The starting design was a 115-residue nanobody directed at a DNA-directed RNA polymerase from Candidatus Altarchaeota; the target sequence may represent one domain of that protein. All structures and outcomes described here were predicted by computation, and none was measured in an experiment.

Target sequence: MTIKFVEKKKGSIEVEFDDKVLPNLMRTDLIKHDVDSYCYDPHPLLPGYRLHVDAKDTMKEIKDSVNRVEKDWKDFGKAVTKTAATKTAATKTAATKKKPASKK

Starting design: QVQLQESGGGLVQPGGSLRLSCAASGSISRLTAVGWYRQPPGKQREWVATIFRKGHLAYADSVKGRFAISRDNAKNTVYLQMNDLKPEDTAVYYCNANHKLRDSWGQGTQVTVSS

This is the structural model for those sequences.
């Protein structure tokens, strides 16, 4: 993944990605936190998708967004691990209970 | 919720000029982005030009130096001045207004360059 900072002005920044997933994820997070952002594709046949951000401190807002997305991803990973462990424990418990019925 | 209406399309010879207008039903000065997309015959819609809330302008490389976007906040209108038109510019041109995660689209206006 290639990331380039293509424009940086007071109150405005543009970042170019060779991928559409991450910039759209970041746009969604930024918007939810009241930071103006927009994505556009200046070359539809070439890589180079752009994220535009307007903020008083654009780098701070981008860093905060990265941190929030990282936390959400980690929380999801913990939930997946917890669910997998619960399912394994339930299967093990059910198998143990079957054995006592066979005595005479 | 902003309603958009494009006008100014038509038939023009190569090298000619047209000015498209996009009238909005409400204020455009506080929207995240307002601009133009186009759909050439048989192709996907593609981005053309945008004016951002703070006045920054952006253009697709294929139109840089030939097209100019502007807005008149008092009239709630966005313009696209198209100069040195080429057959490749033939398309339906759409006005787009974006605020946060909401897009509003106009109905489109046809631009035909000597087809």
């Amino acid at each position: 993944m290639t990331i380039k900072f293509v424009e940086k002005k007071k109150g405005s920044i543009e970042v170019e990605f060779d991928d559409k997933v991450l910039p759209n994820l970041m746009r969604t997070d930024l918007i939810k936190h009241d930071v103006d952002s927009y994505c556009y594709d200046p070359h539809p046949l070439l890589p180079g998708y752009r994220l535009h951000v307007d903020a008083k401190d654009t780098m701070k807002e981008i860093k905060d967004s990265v941190n929030r997305v990282e936390k959400d991803w980690k929380d999801f990973g913990k939930a997946v691990t917890k669910t997998a462990a619960t399912k394994t424990a339930a299967t093990k418990t059910a198998a143990t209970k079957k054995k006592p019925a066979s005595k005479k | 919720q902003v309603q958009l209406q494009e006008s100014g399309g038509g038939l023009v010879q190569p090298g000619g000029s047209l000015r498209l207008s996009c009238a909005a039903s409400g204020s455009i000065s506080r929207l995240t982005a307002v601009g133009w997309y186009r759909q050439p015959p048989g192709k996907q819609r593609e981005w053309v030009a945008t004016i951002f809330r703070k006045g920054h302008l952006a253009y697709a490389d294929s139109v840089k130096g030939r097209f100019a976007i502007s807005r008149d906040n008092a009239k709630n209108t966005v313009y696209l001045q198209m100069n040195d038109l080429k057959p490749e510019d033939t398309a339906v041109y759409y006005c787009n207004a974006n605020h946060k995660l909401r897009d509003s689209w106009g109905q489109g206006t046809q631009v035909t360059v000597s087809s």

Residues are numbered sequentially along each chain, without an antibody numbering scheme. The nanobody lay across the target's strands, with its CDR2 residue F52 against target Y38, Y40 and H52. From the framework, binder Y37 hydrogen-bonded to target Y38, and binder W47 rested on target Y40 and P42. Binder T32 in CDR1 touched target D36, a loop residue that also formed a salt bridge with binder R53. CDR3 reached a helix, where binder L101 met target T28 and I31. Its neighbour K100 made a backbone hydrogen bond to target R27 and a salt bridge with target D34.

Each mutant was made from, and compared with, the best design up to that point, called the incumbent.

## Mutant 1: L101F

The CDR3 substitution L101F was predicted to improve binding. The phenylalanine kept leucine's contacts with target T28 and I31 and also reached K32 on the same helix. A broad aromatic ring can cover both branched side chains and the hydrocarbon stem of a lysine, which probably explained the gain. This mutant became the incumbent.

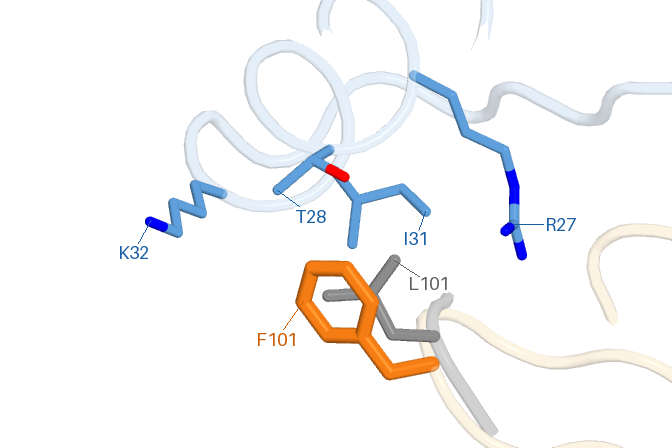
L101F is shown beside target R27, T28, I31 and K32, with the old side chain gray, the new one orange and the target residues blue. Throughout, dashed lines are the polar contacts of just the one model drawn; the discussion ignores those that don't recur across predictions.

## Mutant 2: F52D

With F52D in CDR2, computed binding went down sharply. The phenylalanine had nestled against target Y38, Y40 and H52, whereas the mutant could not be placed reliably on the target. Aspartate is short, charged and costly to remove from water, so it was probably a poor partner for this cluster of rings. F52 was retained.

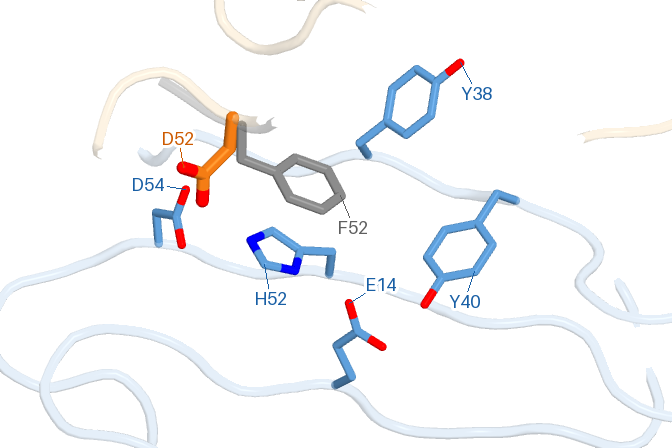
F52D is overlaid on the incumbent's pose, near target Y38, Y40 and H52.

## Mutant 3: R53N/F101R

R53N/F101R scored far below the incumbent and was set aside. Binder R53 had paired with target D36, and binder F101 had covered target T28, I31 and K32; the mutant gave no dependable binding geometry. Asparagine cannot form a salt bridge, and arginine at 101 would bring positive charge toward a helix already bearing R27 and K32. Either substitution could have caused the loss.

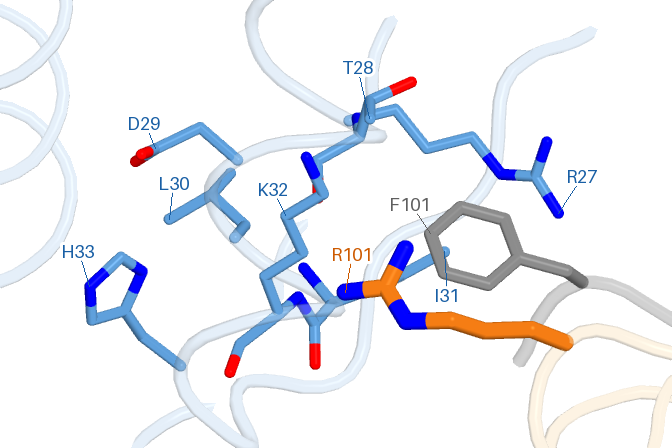
F101R is superimposed on the incumbent's pose, beside target R27, T28, I31 and K32.

## Mutant 4: T32I/N96Y

The pair T32I/N96Y was expected to help. In the incumbent, binder T32 had both touched and hydrogen-bonded to target D36, and isoleucine kept only the packing. In CDR3, binder N96 had hydrogen-bonded to target Y38, and tyrosine lay against that ring instead. Larger side chains may have buried enough surface to outweigh the lost hydrogen bonds, although their separate shares were unknown. Both were carried forward with F101.

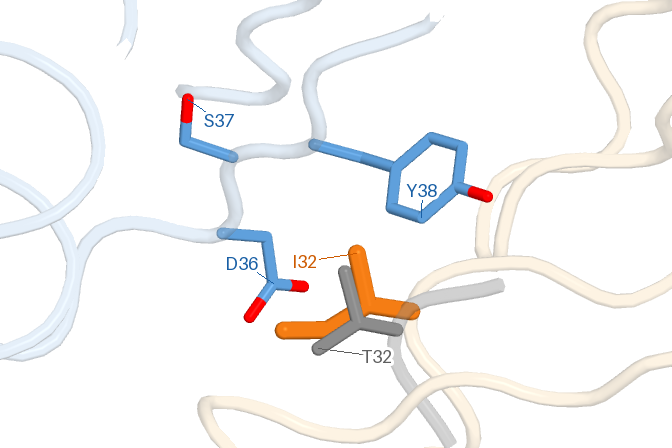
T32I is shown with target D36, S37 and Y38.

## Mutant 5: R53N/F101L

R53N/F101L was predicted to impair binding severely. The incumbent's R53 had formed the salt bridge with target D36 while its F101 rested on target T28 and I31, but the mutant's position on the target was uncertain. Leucine at 101 had been compatible with a defined interface in the starting design, so suspicion fell on the loss of arginine's charge. R53N was not tested alone, however. The incumbent stood.

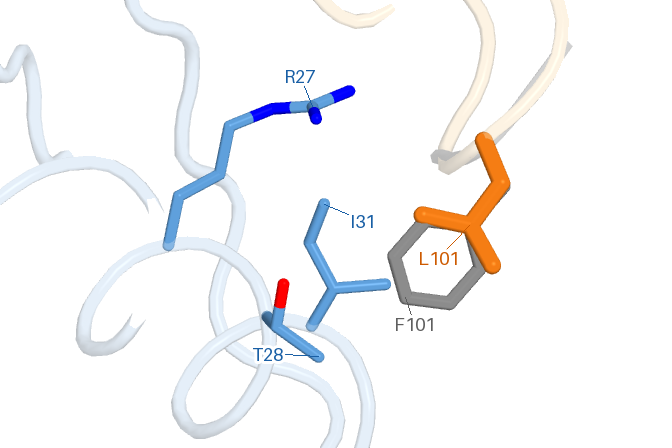
F101L is laid over the incumbent's pose, next to target R27, T28 and I31.

## Mutant 6: F52W/Y96T

Computed binding fell steeply with F52W/Y96T, and the mutant was discarded. Binder F52 and Y96 had both leaned on target Y38, with the phenylalanine also meeting target Y40 and H52. No trustworthy arrangement emerged for their replacements. Tryptophan may have been too bulky for the site, threonine too short to replace a ring, or both.

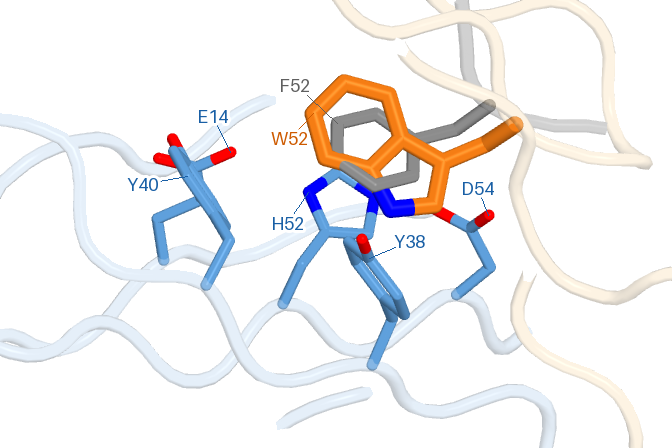
F52W is shown among target E14, Y38, Y40, H52 and D54.

## Mutant 7: F52L/F101I

F52L/F101I was expected to hurt considerably. Binder L52 still met target Y38 and H52 but no longer reached Y40, and binder I101 only grazed target T28 and I31, where phenylalanine had packed. Binder K100 also lost its backbone hydrogen bond to target R27. New contacts elsewhere, including binder T50 against target Y38, did not compensate. Both replacements were hydrophobic, which suggested that size and shape also mattered at one or both sites. The phenylalanines were kept.

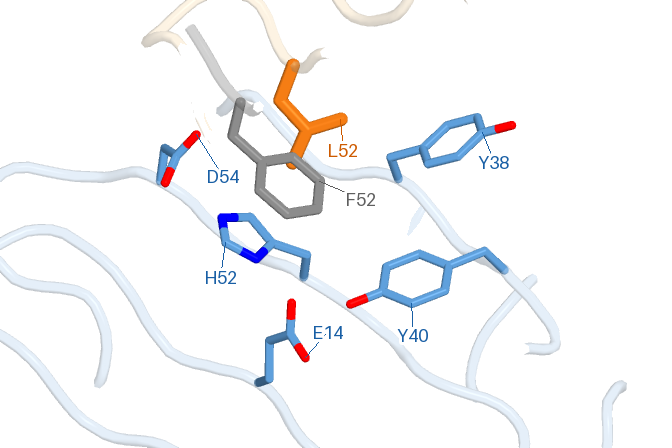
F52L is drawn with target Y38, Y40 and H52.

## Mutant 8: I32L

The single substitution I32L scored below the incumbent. Isoleucine had contacted only target D36, whereas leucine also touched target S37, Y38 and D54. Farther away, binder H56 gained a hydrogen bond to target E14, and binder E46 left target P44. These contacts did not readily explain the decline, a reminder that touching more of a target need not improve predicted binding. I32 remained.

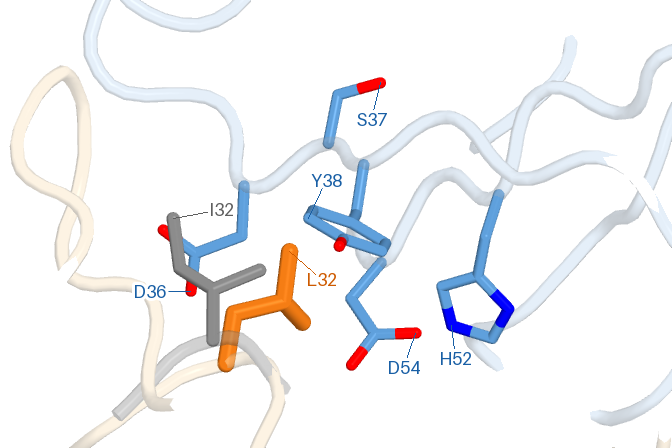
I32L appears beside target D36, S37, Y38 and D54.

## Mutant 9: F52L/Y96F

For F52L/Y96F, computed binding went down by a wide margin. Binder F96 lay against target Y38 as tyrosine had, but binder L52 again fell short of target Y40. Among other shifts, binder I32 lost target D36 and binder N98 lost target Y38, while binder W47 gained target D41. The recurring gap at target Y40 implicated F52L, though removal of the hydroxyl at binder position 96 may have contributed. Neither substitution was adopted.

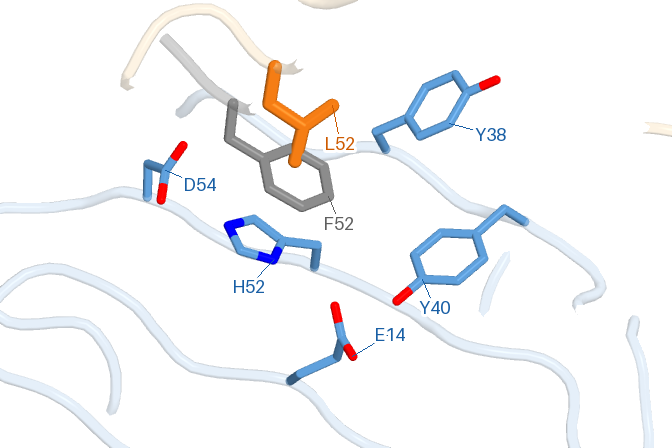
F52L is shown near target E14, Y38, Y40, H52 and D54.

## Mutant 10: K54G/L57I

The CDR2 pair K54G/L57I scored above the incumbent. Binder K54 had rested against target D54 without forming a salt bridge, and glycine replaced that contact with a backbone hydrogen bond. Glycine permits backbone angles that other residues disfavor, which may have let the loop present its main chain to the aspartate. Binder position 57 had no persistent target contact before or after, but an indirect effect of L57I could not be excluded. Both substitutions entered the incumbent.

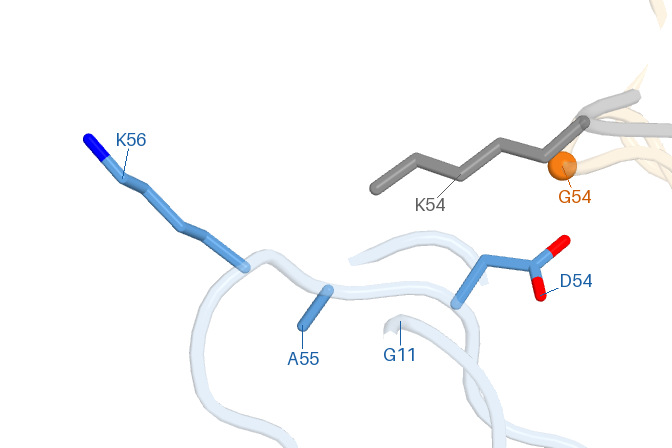
The binder substitution K54G is shown with target G11, D54, A55 and K56.

## Mutant 11: Y96I

Y96I was predicted to impair binding. Where tyrosine had packed against target Y38, isoleucine made only glancing contact, and the hydrogen bond from binder Y37 to that same residue disappeared. This single substitution suggested that binder Y96 both supplied packing and helped maintain the neighbouring hydrogen bond. The tyrosine stayed.

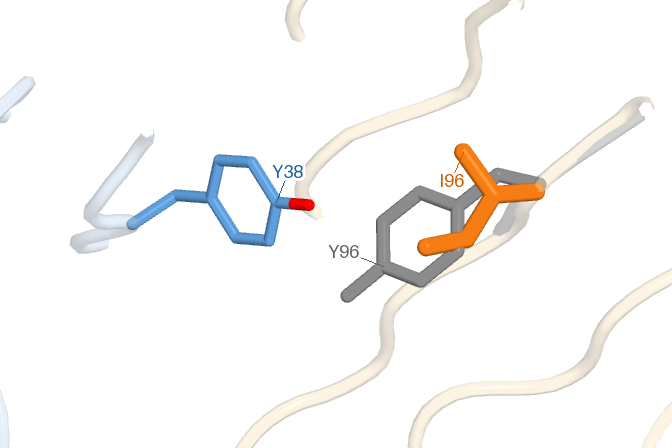
Y96I is drawn beside target Y38.

## Mutant 12: F52T

F52T scored far below the incumbent and was rejected. Threonine kept contact with target H52 and added a hydrogen bond to target D54, but it gave up target Y38 and Y40. Binder Y37 and G54 also lost their hydrogen bonds to the target. A new polar contact apparently could not replace a ring that spanned the aromatic patch.

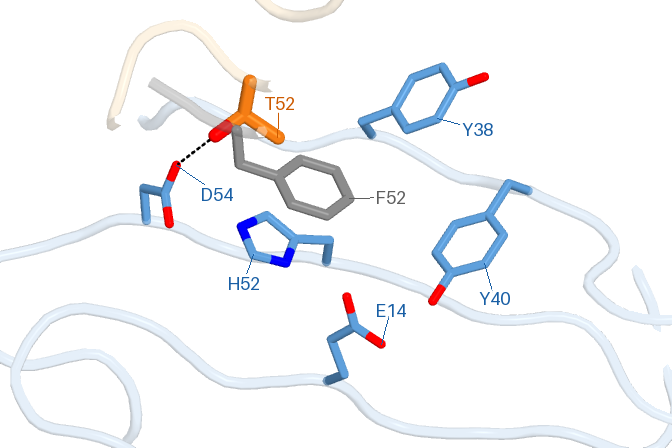
F52T is shown with target Y38, Y40, H52 and D54.

## Mutant 13: F52L/Y96L

Combining F52L/Y96L was expected to hurt greatly. Binder L52 once more missed target Y40, and binder L96 scarcely reached target Y38, on which tyrosine had rested. Binder T50 gained packing and a hydrogen bond with target Y38, but binder G54 lost its bond to target D54. The result was consistent with a preference for aromatic partners on this surface, and the incumbent was unchanged.

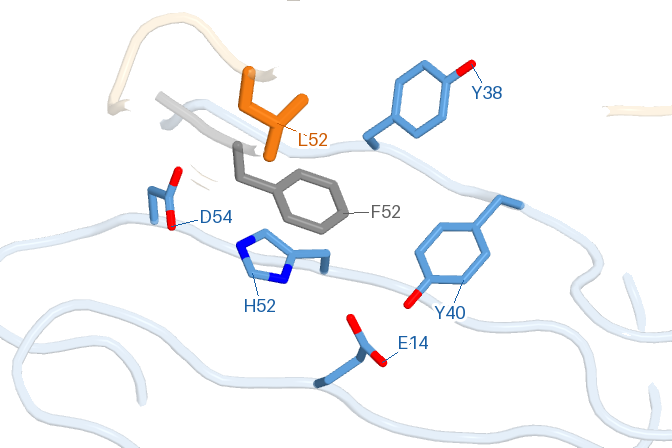
F52L appears alongside target Y38, Y40 and H52.

## Mutant 14: I32N/A58G

With I32N/A58G, computed binding dropped markedly. Binder I32 had packed against target D36, while binder A58 had only brushed target E14 and Y40. The mutant had no reliable placement from which to read new contacts. Asparagine may have weakened the packing, or glycine may have loosened CDR2, but the cause remained unresolved. Neither was carried forward.

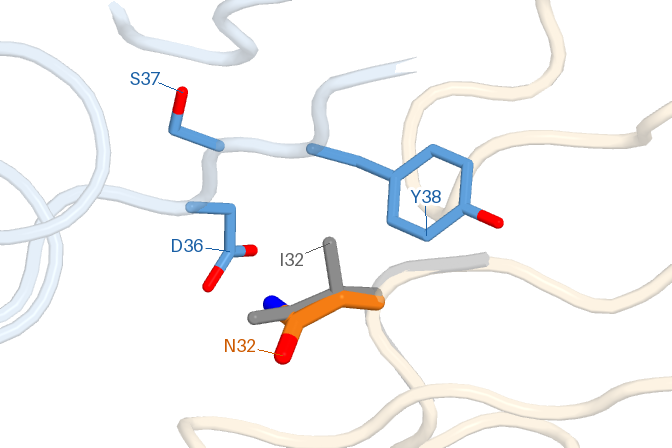
I32N is overlaid on the incumbent's pose, beside target D36, S37 and Y38.

## Mutant 15: H56Y/Y96W

H56Y/Y96W was predicted to impair binding strongly and was set aside. Binder H56 had lain against target E7 and H52, and binder Y96 against target Y38; the mutant yielded no well-defined complex. Both substitutions enlarged an aromatic side chain, so crowding at either site was plausible.

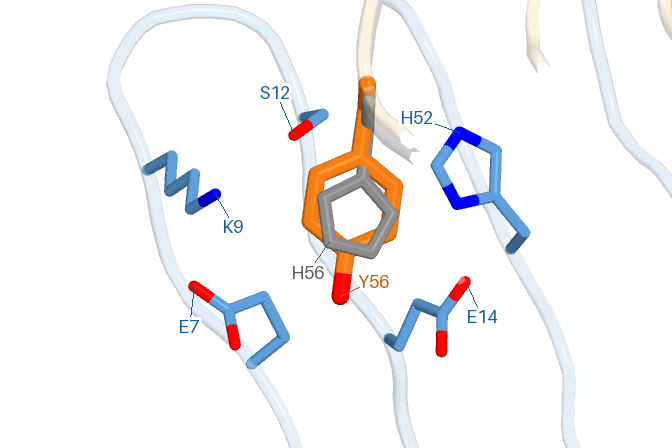
H56Y is superimposed on the incumbent's pose, near target E7, K9, E14 and H52.

## Mutant 16: I32V/A58I

I32V/A58I scored far below the incumbent, which was retained. The mutant could not be positioned with confidence. Valine shortened the side chain that had met target D36, while isoleucine added branched bulk where alanine had just skimmed target E14 and Y40. Lost packing or a new clash could each have been responsible.

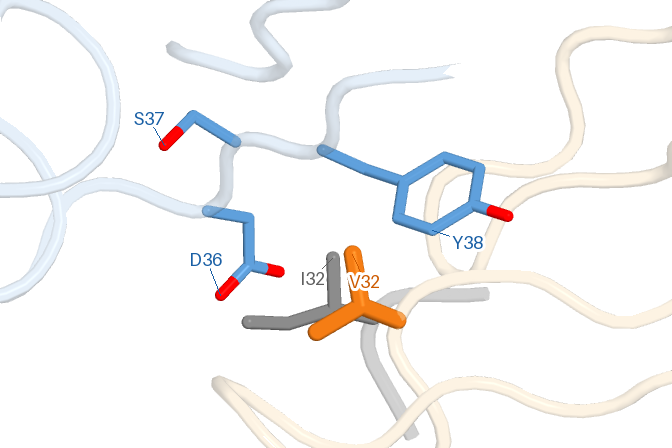
I32V is laid over the incumbent's pose, with target D36, S37 and Y38.

## The final design and what the predictions favored

The best design was mutant 10, which carried T32I/K54G/L57I/N96Y/L101F relative to the start. It scored far above the starting design, and its interface was predicted with confidence.

Final design: QVQLQESGGGLVQPGGSLRLSCAASGSISRLIAVGWYRQPPGKQREWVATIFRGGHIAYADSVKGRFAISRDNAKNTVYLQMNDLKPEDTAVYYCYANHKFRDSWGQGTQVTVSS

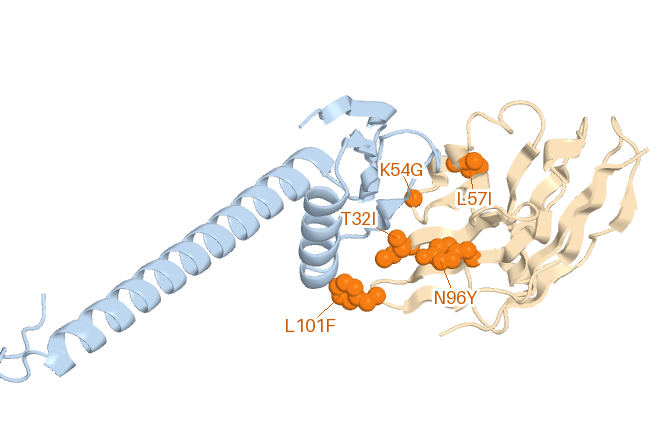
The whole final complex is shown with the target pale blue, the binder pale orange and the side chains that differ from the start as orange spheres.

The predictions favored aromatic side chains of the proper size against the target's strands. Phenylalanine at binder position 52 spanned target Y38, Y40 and H52, and every mutant that replaced it fared far worse. Tyrosine at binder position 96 added packing on target Y38. On the helix, phenylalanine at binder position 101 covered target T28, I31 and K32 and was preferred to leucine.

Around these rings, the favored design had arginine at 53 to pair with target D36, isoleucine at 32 to pack against that aspartate, and glycine at 54, introduced together with I57, to offer its backbone to target D54. Binder Y37, W47 and K100 also held contacts in both the starting and final designs, although they were never varied.

The predictions argued against small, polar or aliphatic residues at binder position 52, isoleucine at 96 and leucine at 32. Less certainly, because the evidence came from paired substitutions, they also argued against removing the charge at 53, placing arginine or isoleucine at 101, enlarging the rings at 52, 56 or 96, and replacing alanine at 58.